A phenylalanine stands near the start of one of the target's helices, just past a turn of glycine and aspartate, offering an aromatic ring among largely polar neighbours. What should a binder bring to such a site? The target is a tetratricopeptide TPR_1 repeat-containing protein from Methanobacterium. Nothing here has been measured: every structure and every outcome is computed.

Target sequence: MGLLGPDRNSFYKKGLEKIQKGDFVGAIKHFDSTLAFDPEFAAAWCDKGVAFNNMGDNMEALKCYEKAIELDPSFLRAWYNKSVILYINDDFEGALKCTDKMLEMPLNESDQVNILNNKGMILNKLGRYREALDYYDKALEINPLEKVILENKKELEEKIGKK

Our starting minibinder, 93 residues long: KAKKLDDDDEEDEDFFKAIEKKIEIIAKKSNMDDDEAKKIMEEYRKQYEKVKNNPKERDEFRRKVFKLVNKLFRKVFKFFGFPFFFVPLDDDD

Folding the sequences together gives this model.
Amino acid sequence: MGLLGPDRNSFYKKGLEKIQKGDFVGAIKHFDSTLAFDPEFAAAWCDKGVAFNNMGDNMEALKCYEKAIELDPSFLRAWYNKSVILYINDDFEGALKCTDKMLEMPLNESDQVNILNNKGMILNKLGRYREALDYYDKALEINPLEKVILENKKELEEKIGKK
Amino acid sequence: KAKKLDDDDEEDEDFFKAIEKKIEIIAKKSNMDDDEAKKIMEEYRKQYEKVKNNPKERDEFRRKVFKLVNKLFRKVFKFFGFPFFFVPLDDDD
């Protein structure tokens, strides 16, 4: 009875160790054992998705992230990971929906800066250049010296000719 | 602990397929030419041959390669500031 709780956490930590070693099949095995004890453990679903993503199985990774989001709609890591897959596969509208959801959540300043920058990058890919500049500026209001965001803004300004 | 050769061969194939897919994605987005991508993969395979018969060194090599690929991904994509291989870490915030 009380032993079932420690077994869940023990399997979950073993899954994380397998990820760090690059043993993604072994990680999935341990996350599946974790989920057998607690099927509503959103973090285990999310990290199972990380293992699939590292194996290049984007469809299975997305299913896992979506399950984690279904179980906990405020689980920021799952939204982050989903948006990354969508962005690198050129689904910019899907990535935009993810960043909009994340911006509705309570965020620390570091996450807010990162997500505002990412929204700017997505809007740039969608050709919505004025809006992209606005979101870079919003991120820079919080962290004015962030080099990546300053570079992103400068590149976009040069692209559109600053007219 | 000794594993059956079939399991080790399958893990090796899965590992290199994953790395090749990630390198292909990076090369396509960065305008890296085909020769650079091939040289990276040839170097990884060459180094792997030196360690593949020692399970401890093999596992260390796999982690090193994933770290290098994540570094390259961050340099090319600059999205989220996160690596392509997001892994939660217990030792850092």

Each candidate carries substitutions in the binder and is compared with the template, the best design so far.

Suppose we drop the candidate with Asp14→Phe, Arg62→Trp, Phe86→Trp and Val87→Ser. Would we miss a better binder?

Prediction: No, binding is expected to decline. Val87, in the binder's loop, rests against target Ile19, while the other three only graze the target. Serine may forfeit that hydrophobic contact, but with four changes and no reliable pose, we cannot assign blame.

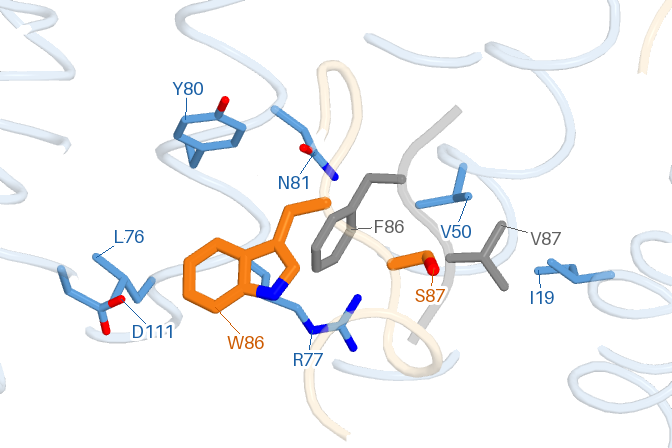
Phe86→Trp and Val87→Ser near target Ile19, Val50 and Arg77, with old side chains gray, new ones orange and target residues blue. Here and below, any dashes link polar atoms that lie close in one sampled model; the text follows the consensus of the predictions, so the two can differ.

Help me check this one: is the Lys22→Tyr version a better binder than the template?

Prediction: No, they are computed to be on par, and the template stays. From the first helix, Lys22 hydrogen-bonds to the backbone of target Asn53 and leans on target Asn54. The candidate's placement is too uncertain to show what tyrosine does instead.

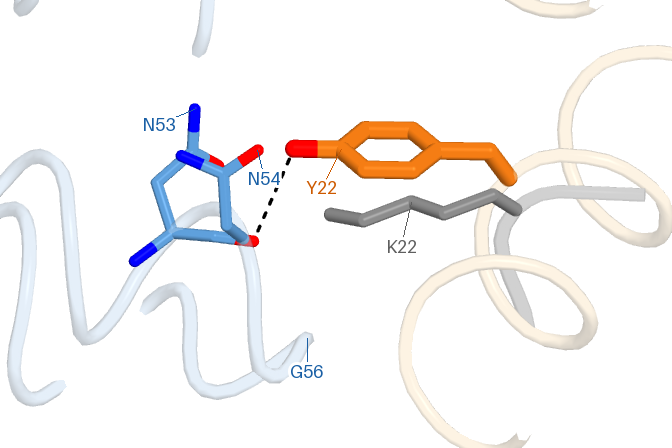
Lys22→Tyr beside target Asn53, Asn54 and Gly56.

Can anyone say whether the binder attaches better after Arg62→Asp?

Prediction: No, it is predicted to attach less well. Arg62, in the third helix, just brushes target Lys21. An acid near a lysine sounds attractive, but no dependable pose emerges, and the contacts leave the decline unexplained.

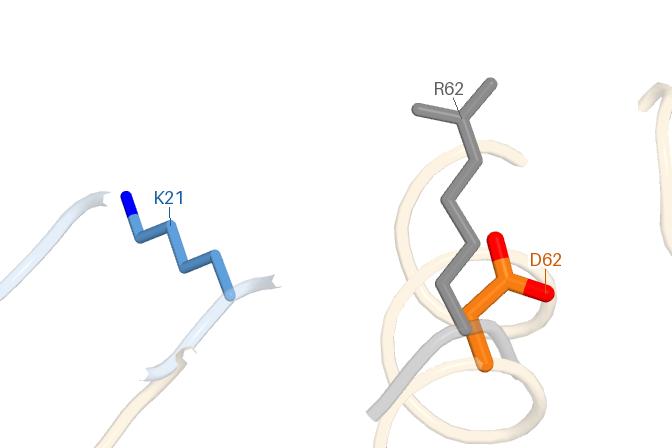
Arg62→Asp, laid onto the template's pose, near target Lys21.

Would discarding Glu11→Ile, Phe80→Pro and Phe82→Ser cost us a better binder?

Prediction: Yes, modelled binding improves, and this becomes the template. Glu11, in the first helix, holds a negative charge near target Asp23; isoleucine packs there instead, plausibly relieving repulsion. In the loop, Pro80 trades a backbone hydrogen bond with target Asn118 for packing against target Asn114, Asn117 and Val148, while Ser82 gives up the contact with target Tyr80. The credit belongs to the set.

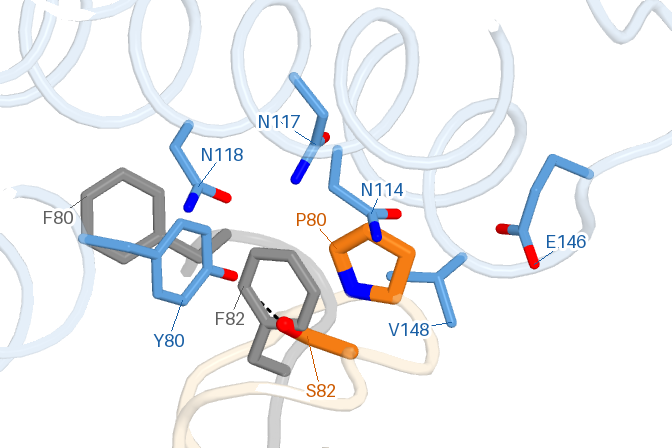
Phe80→Pro and Phe82→Ser near target Tyr80, Asn114, Asn117 and Val148, with the old binder laid onto the new pose.

Is the version with Phe15→Ser, Asp59→Gln, Phe73→Met and Lys78→Phe a better binder than this template?

Prediction: No, it is computed to be far poorer. In the template, Phe15, Asp59 and Phe73 meet target Gly22, Lys21 and Ile88 respectively, and Lys78 forms salt bridges with target Glu151 and Glu155. Losing aromatic packing and charge pairing together could explain it, though the candidate has no trustworthy pose.

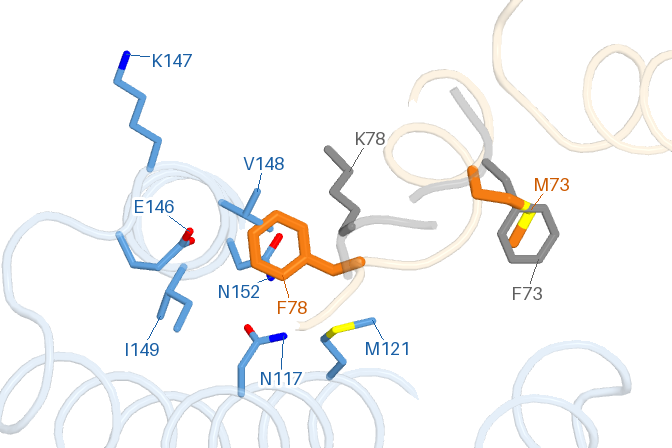
Lys78→Phe and Phe73→Met, laid onto the template's pose, with target Asn117, Met121 and Asn152.

After Lys22→Leu, Phe66→Arg, Pro83→Arg and Phe86→Glu, does the binder attach better than before?

Prediction: Yes, it is expected to attach far better, and all four carry forward. Arg66, in the third helix, keeps its predecessor's contact with target Phe24, our opening phenylalanine, while also reaching target Ile19 and hydrogen-bonding to target Asn54. Its long stem and polar tip seem suited to this mixed surface. Leu22 retains packing against target Asn54, Arg83 gains a salt bridge to target Asp111, and position 86 remains peripheral. No single contribution is isolated.

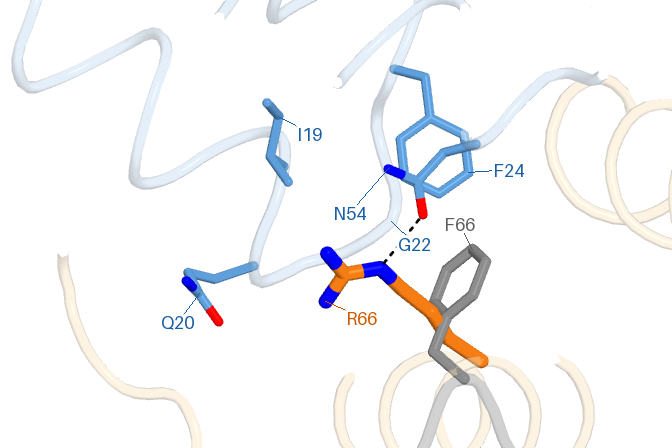
Phe66→Arg among target Ile19, Phe24 and Asn54.

If we leave Ala37→Val off the panel, do we lose a better binder?

Prediction: No, predicted binding falls. Neither side chain at this second-helix position steadily touches the target. Yet binder Phe15 loses target Gly22 and Phe24, and binder Arg62 loses its hydrogen bond to the backbone of target Lys21. Perhaps the branched valine disturbs how the binder's own helices fit together.

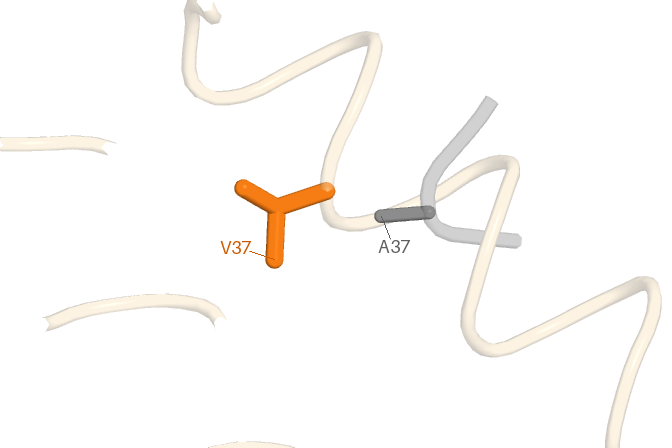
Ala37→Val, with no target residue near enough to draw.

How would you judge Phe15→Ser, Leu22→Tyr, Arg63→Ser and Arg83→Gly: a better binder than the template?

Prediction: No, a far poorer one, as modelled. Tyr22 makes new hydrogen bonds to target Asn58 and the backbone of target Asn53. However, Ser15 no longer covers target Gly22 and Phe24, Gly83 cannot pair with target Asp111, and Ser63 loses an already faint contact. The new bonds apparently cannot repay those losses.

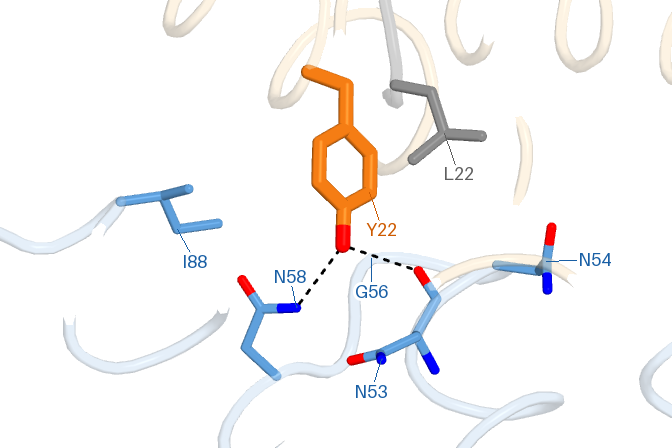
Leu22→Tyr beside target Asn53, Gly56 and Asn58.

Would you say attachment improves after Phe15→Glu, Arg83→Trp and Phe84→Leu?

Prediction: No, it is computed to weaken. Trp83 spreads over target Leu76, Arg77, Tyr80 and Asp111, at the price of a salt bridge. Leu84 keeps most of phenylalanine's contacts but misses target Ile85, and Glu15 hardly reaches target Gly22 and Phe24. Added bulk in the loop may not compensate for a looser first helix.

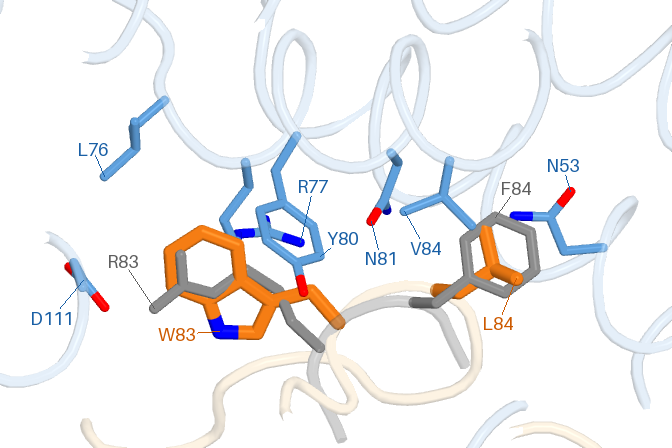
Phe84→Leu and Arg83→Trp with target Asn53, Arg77, Tyr80, Val84 and Asp111.

Say we set aside Ile11→Phe, Arg83→Phe and Glu86→Tyr. Are we passing over a better binder?

Prediction: No, predicted binding drops sharply. Each ring finds a partner: Phe11 meets target Gly22 and Asp23, Phe83 target Val84 and Ile88, and Tyr86 target Val50. But the salt bridge to target Asp111 goes, and binder Phe15 and Ala18 both leave target Phe24. The new contacts seem to come at the expense of the existing fit.

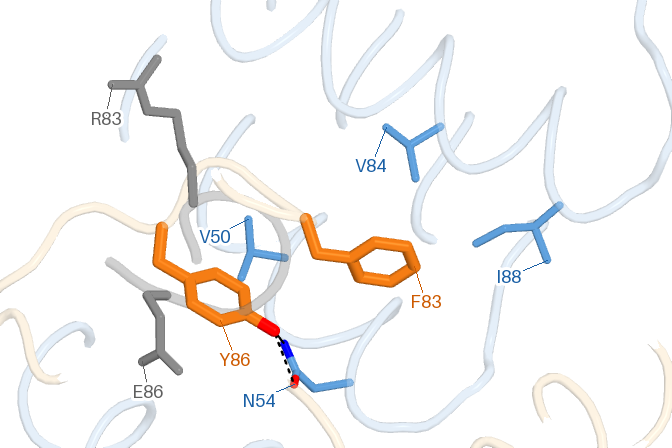
Arg83→Phe and Glu86→Tyr near target Val50, Val84 and Ile88, with the old binder laid onto the new pose.

Check this with me: does Phe79→Met make a better binder than the template?

Prediction: Yes, it is predicted to be the better binder and becomes the template. Methionine preserves this loop position's contacts with target Val84, Tyr87 and Asn118, and recovers one with target Met121 that the starting design has. A flexible hydrophobic chain may follow this surface better than a rigid ring. Nearby, binder Lys78 gains a backbone hydrogen bond to target Asn117, and binder Pro80 exchanges target Tyr80 and Asn114 for target Glu146.

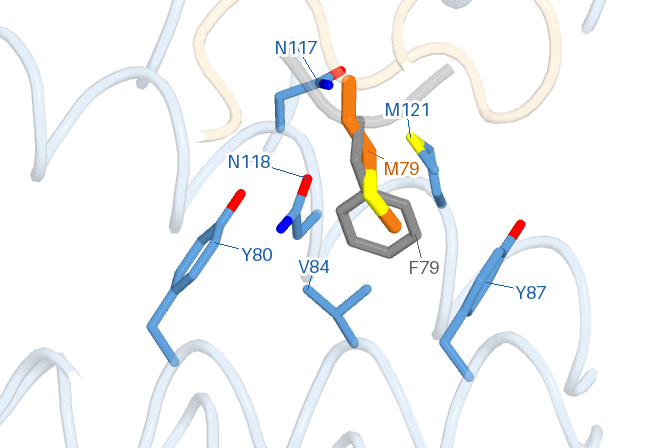
Phe79→Met among target Val84, Tyr87, Asn118 and Met121.

Does the binder hold the target more tightly after Val87→Lys?

Prediction: No, its expected hold is far weaker. Valine nestles among target Leu16, Ile19, Asp47 and Val50. Lysine leaves that patch and lies against target Arg77, positive beside positive. This substitution stands alone, so the cost is its own, probably through both lost packing and repulsion.

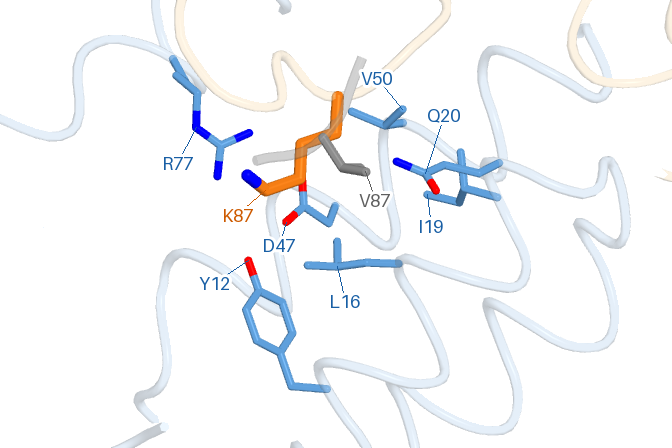
Val87→Lys with target Leu16, Ile19, Val50 and Arg77.

Would a better binder slip away if we dropped Arg74→Phe, Arg83→Lys and Phe84→Glu?

Prediction: No, computed binding declines steeply. In this template, Arg74 has no stable target partner and Arg83 only skims the surface, whereas Phe84 lies against target Asn53, Asn81, Val84, Ile85 and Ile88. A carboxylate on that largely hydrophobic patch is the likeliest culprit, though no reliable pose confirms it.

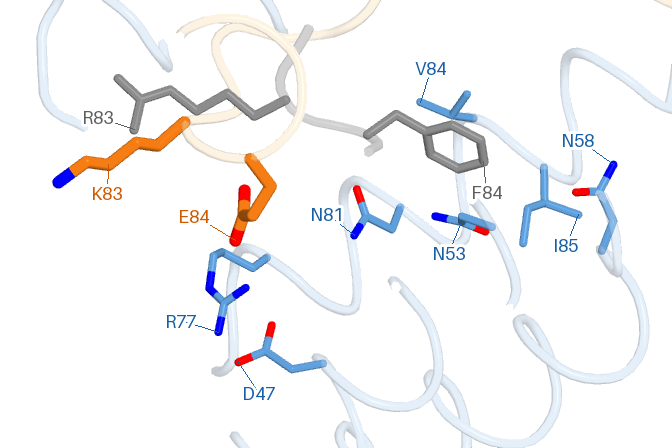
Phe84→Glu and Arg83→Lys, laid onto the template's pose, near target Asn53, Asn81, Val84 and Ile85.

What is your verdict on Leu22→Gln, Arg83→Lys and Val87→Lys: better than the template?

Prediction: No, it is modelled as a much poorer binder. Gln22 hydrogen-bonds to target Asn54 but leaves target Gly56, and Lys83 finds no lasting partner. Of valine's four neighbours, Lys87 keeps only target Leu16. Given its effect alone, Val87→Lys could account for much of the loss.

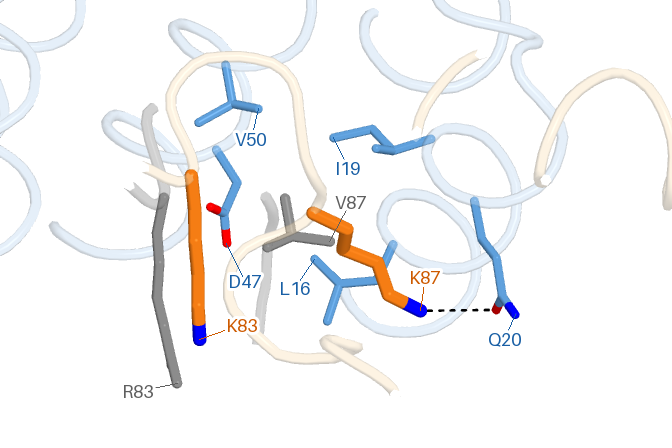
Val87→Lys and Arg83→Lys, with target Leu16, Ile19, Asp47 and Val50.

Can you tell whether the binder attaches better after Lys21→Gln, Lys78→Gly, Pro80→Met and Leu89→Gly?

Prediction: No, it is predicted to attach far less well. Met80 makes broader contact than proline, including backbone hydrogen bonds to target Tyr80 and Asn118, and position 89 stays marginal. But replacing binder Lys21 and Lys78 removes salt bridges to target Asp57 and Glu155. Those losses, perhaps with a floppier loop, may outweigh the gain.

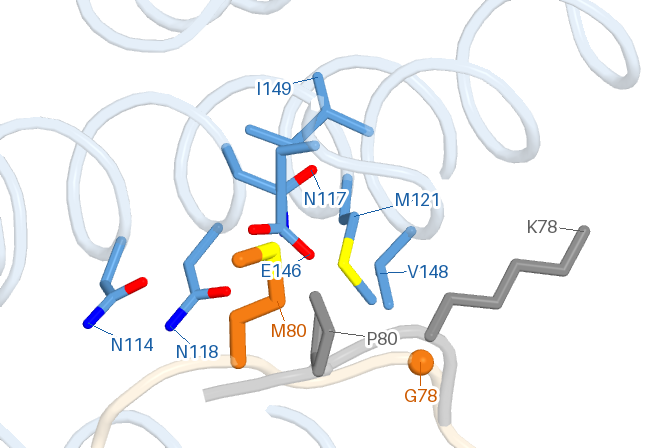
Pro80→Met and Lys78→Gly near target Asn114, Asn117, Asn118 and Val148.

If we strike Leu22→Gln, Arg74→Phe and Gly81→Pro from the panel, do we miss a better binder?

Prediction: No, binding is expected to weaken. Gln22 swaps leucine's packing for hydrogen bonds to the backbone of target Asn53 and Asn54. Phe74 merely grazes target Tyr80, and Pro81 keeps the backbone bond to target Asn114. Binder Arg83 regains its salt bridge to target Asp111, while binder Met79 loses target Asn118. These mixed changes offer no clear cause.

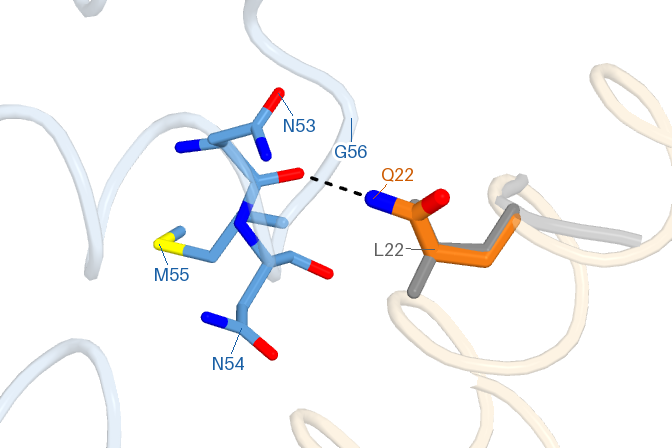
Leu22→Gln beside target Asn53, Asn54, Met55 and Gly56.

The best design overall is therefore the template that gains Phe79→Met, on top of Glu11→Ile, Lys22→Leu, Phe66→Arg, Phe80→Pro, Phe82→Ser, Pro83→Arg and Phe86→Glu. It is predicted to bind far better than the start, with a confidently modelled interface.

Its sequence: KAKKLDDDDEIDEDFFKAIEKLIEIIAKKSNMDDDEAKKIMEEYRKQYEKVKNNPKERDEFRRKVRKLVNKLFRKVFKMPGSRFFEVPLDDDD

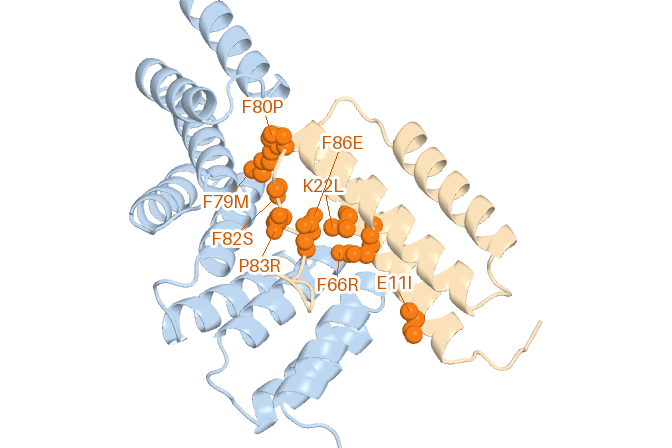
The whole final complex, with the target pale blue, the binder pale orange and side chains that differ from the start as orange spheres.

So what does this target want? In the binder's loop, the predictions favor hydrophobic side chains that fit: Met79 against target Val84, Tyr87 and Met121, Val87 against target Leu16, Ile19 and Val50, and Phe84 against target Val84, Ile85 and Ile88. Single substitutions support the first two; the case for the other interface positions rests mostly on grouped changes.

Along the binder's helices, they favor uncharged Ile11 beside target Asp23, aromatic Phe15 over target Gly22 and Phe24, nonpolar Leu22 against target Asn54, and the long Arg66 spanning target Phe24 and Asn54. They also favor keeping binder Lys21 and Lys78 opposite target Asp57 and Glu155.

They disfavor lysine at binder position 87, acids at 62 and 84, polar replacements at 15, and valine at 37, even though that position lies off the interface. Extra rings and hydrogen bonds tend to bring no predicted benefit when established contacts, especially those around target Phe24, are lost along the way.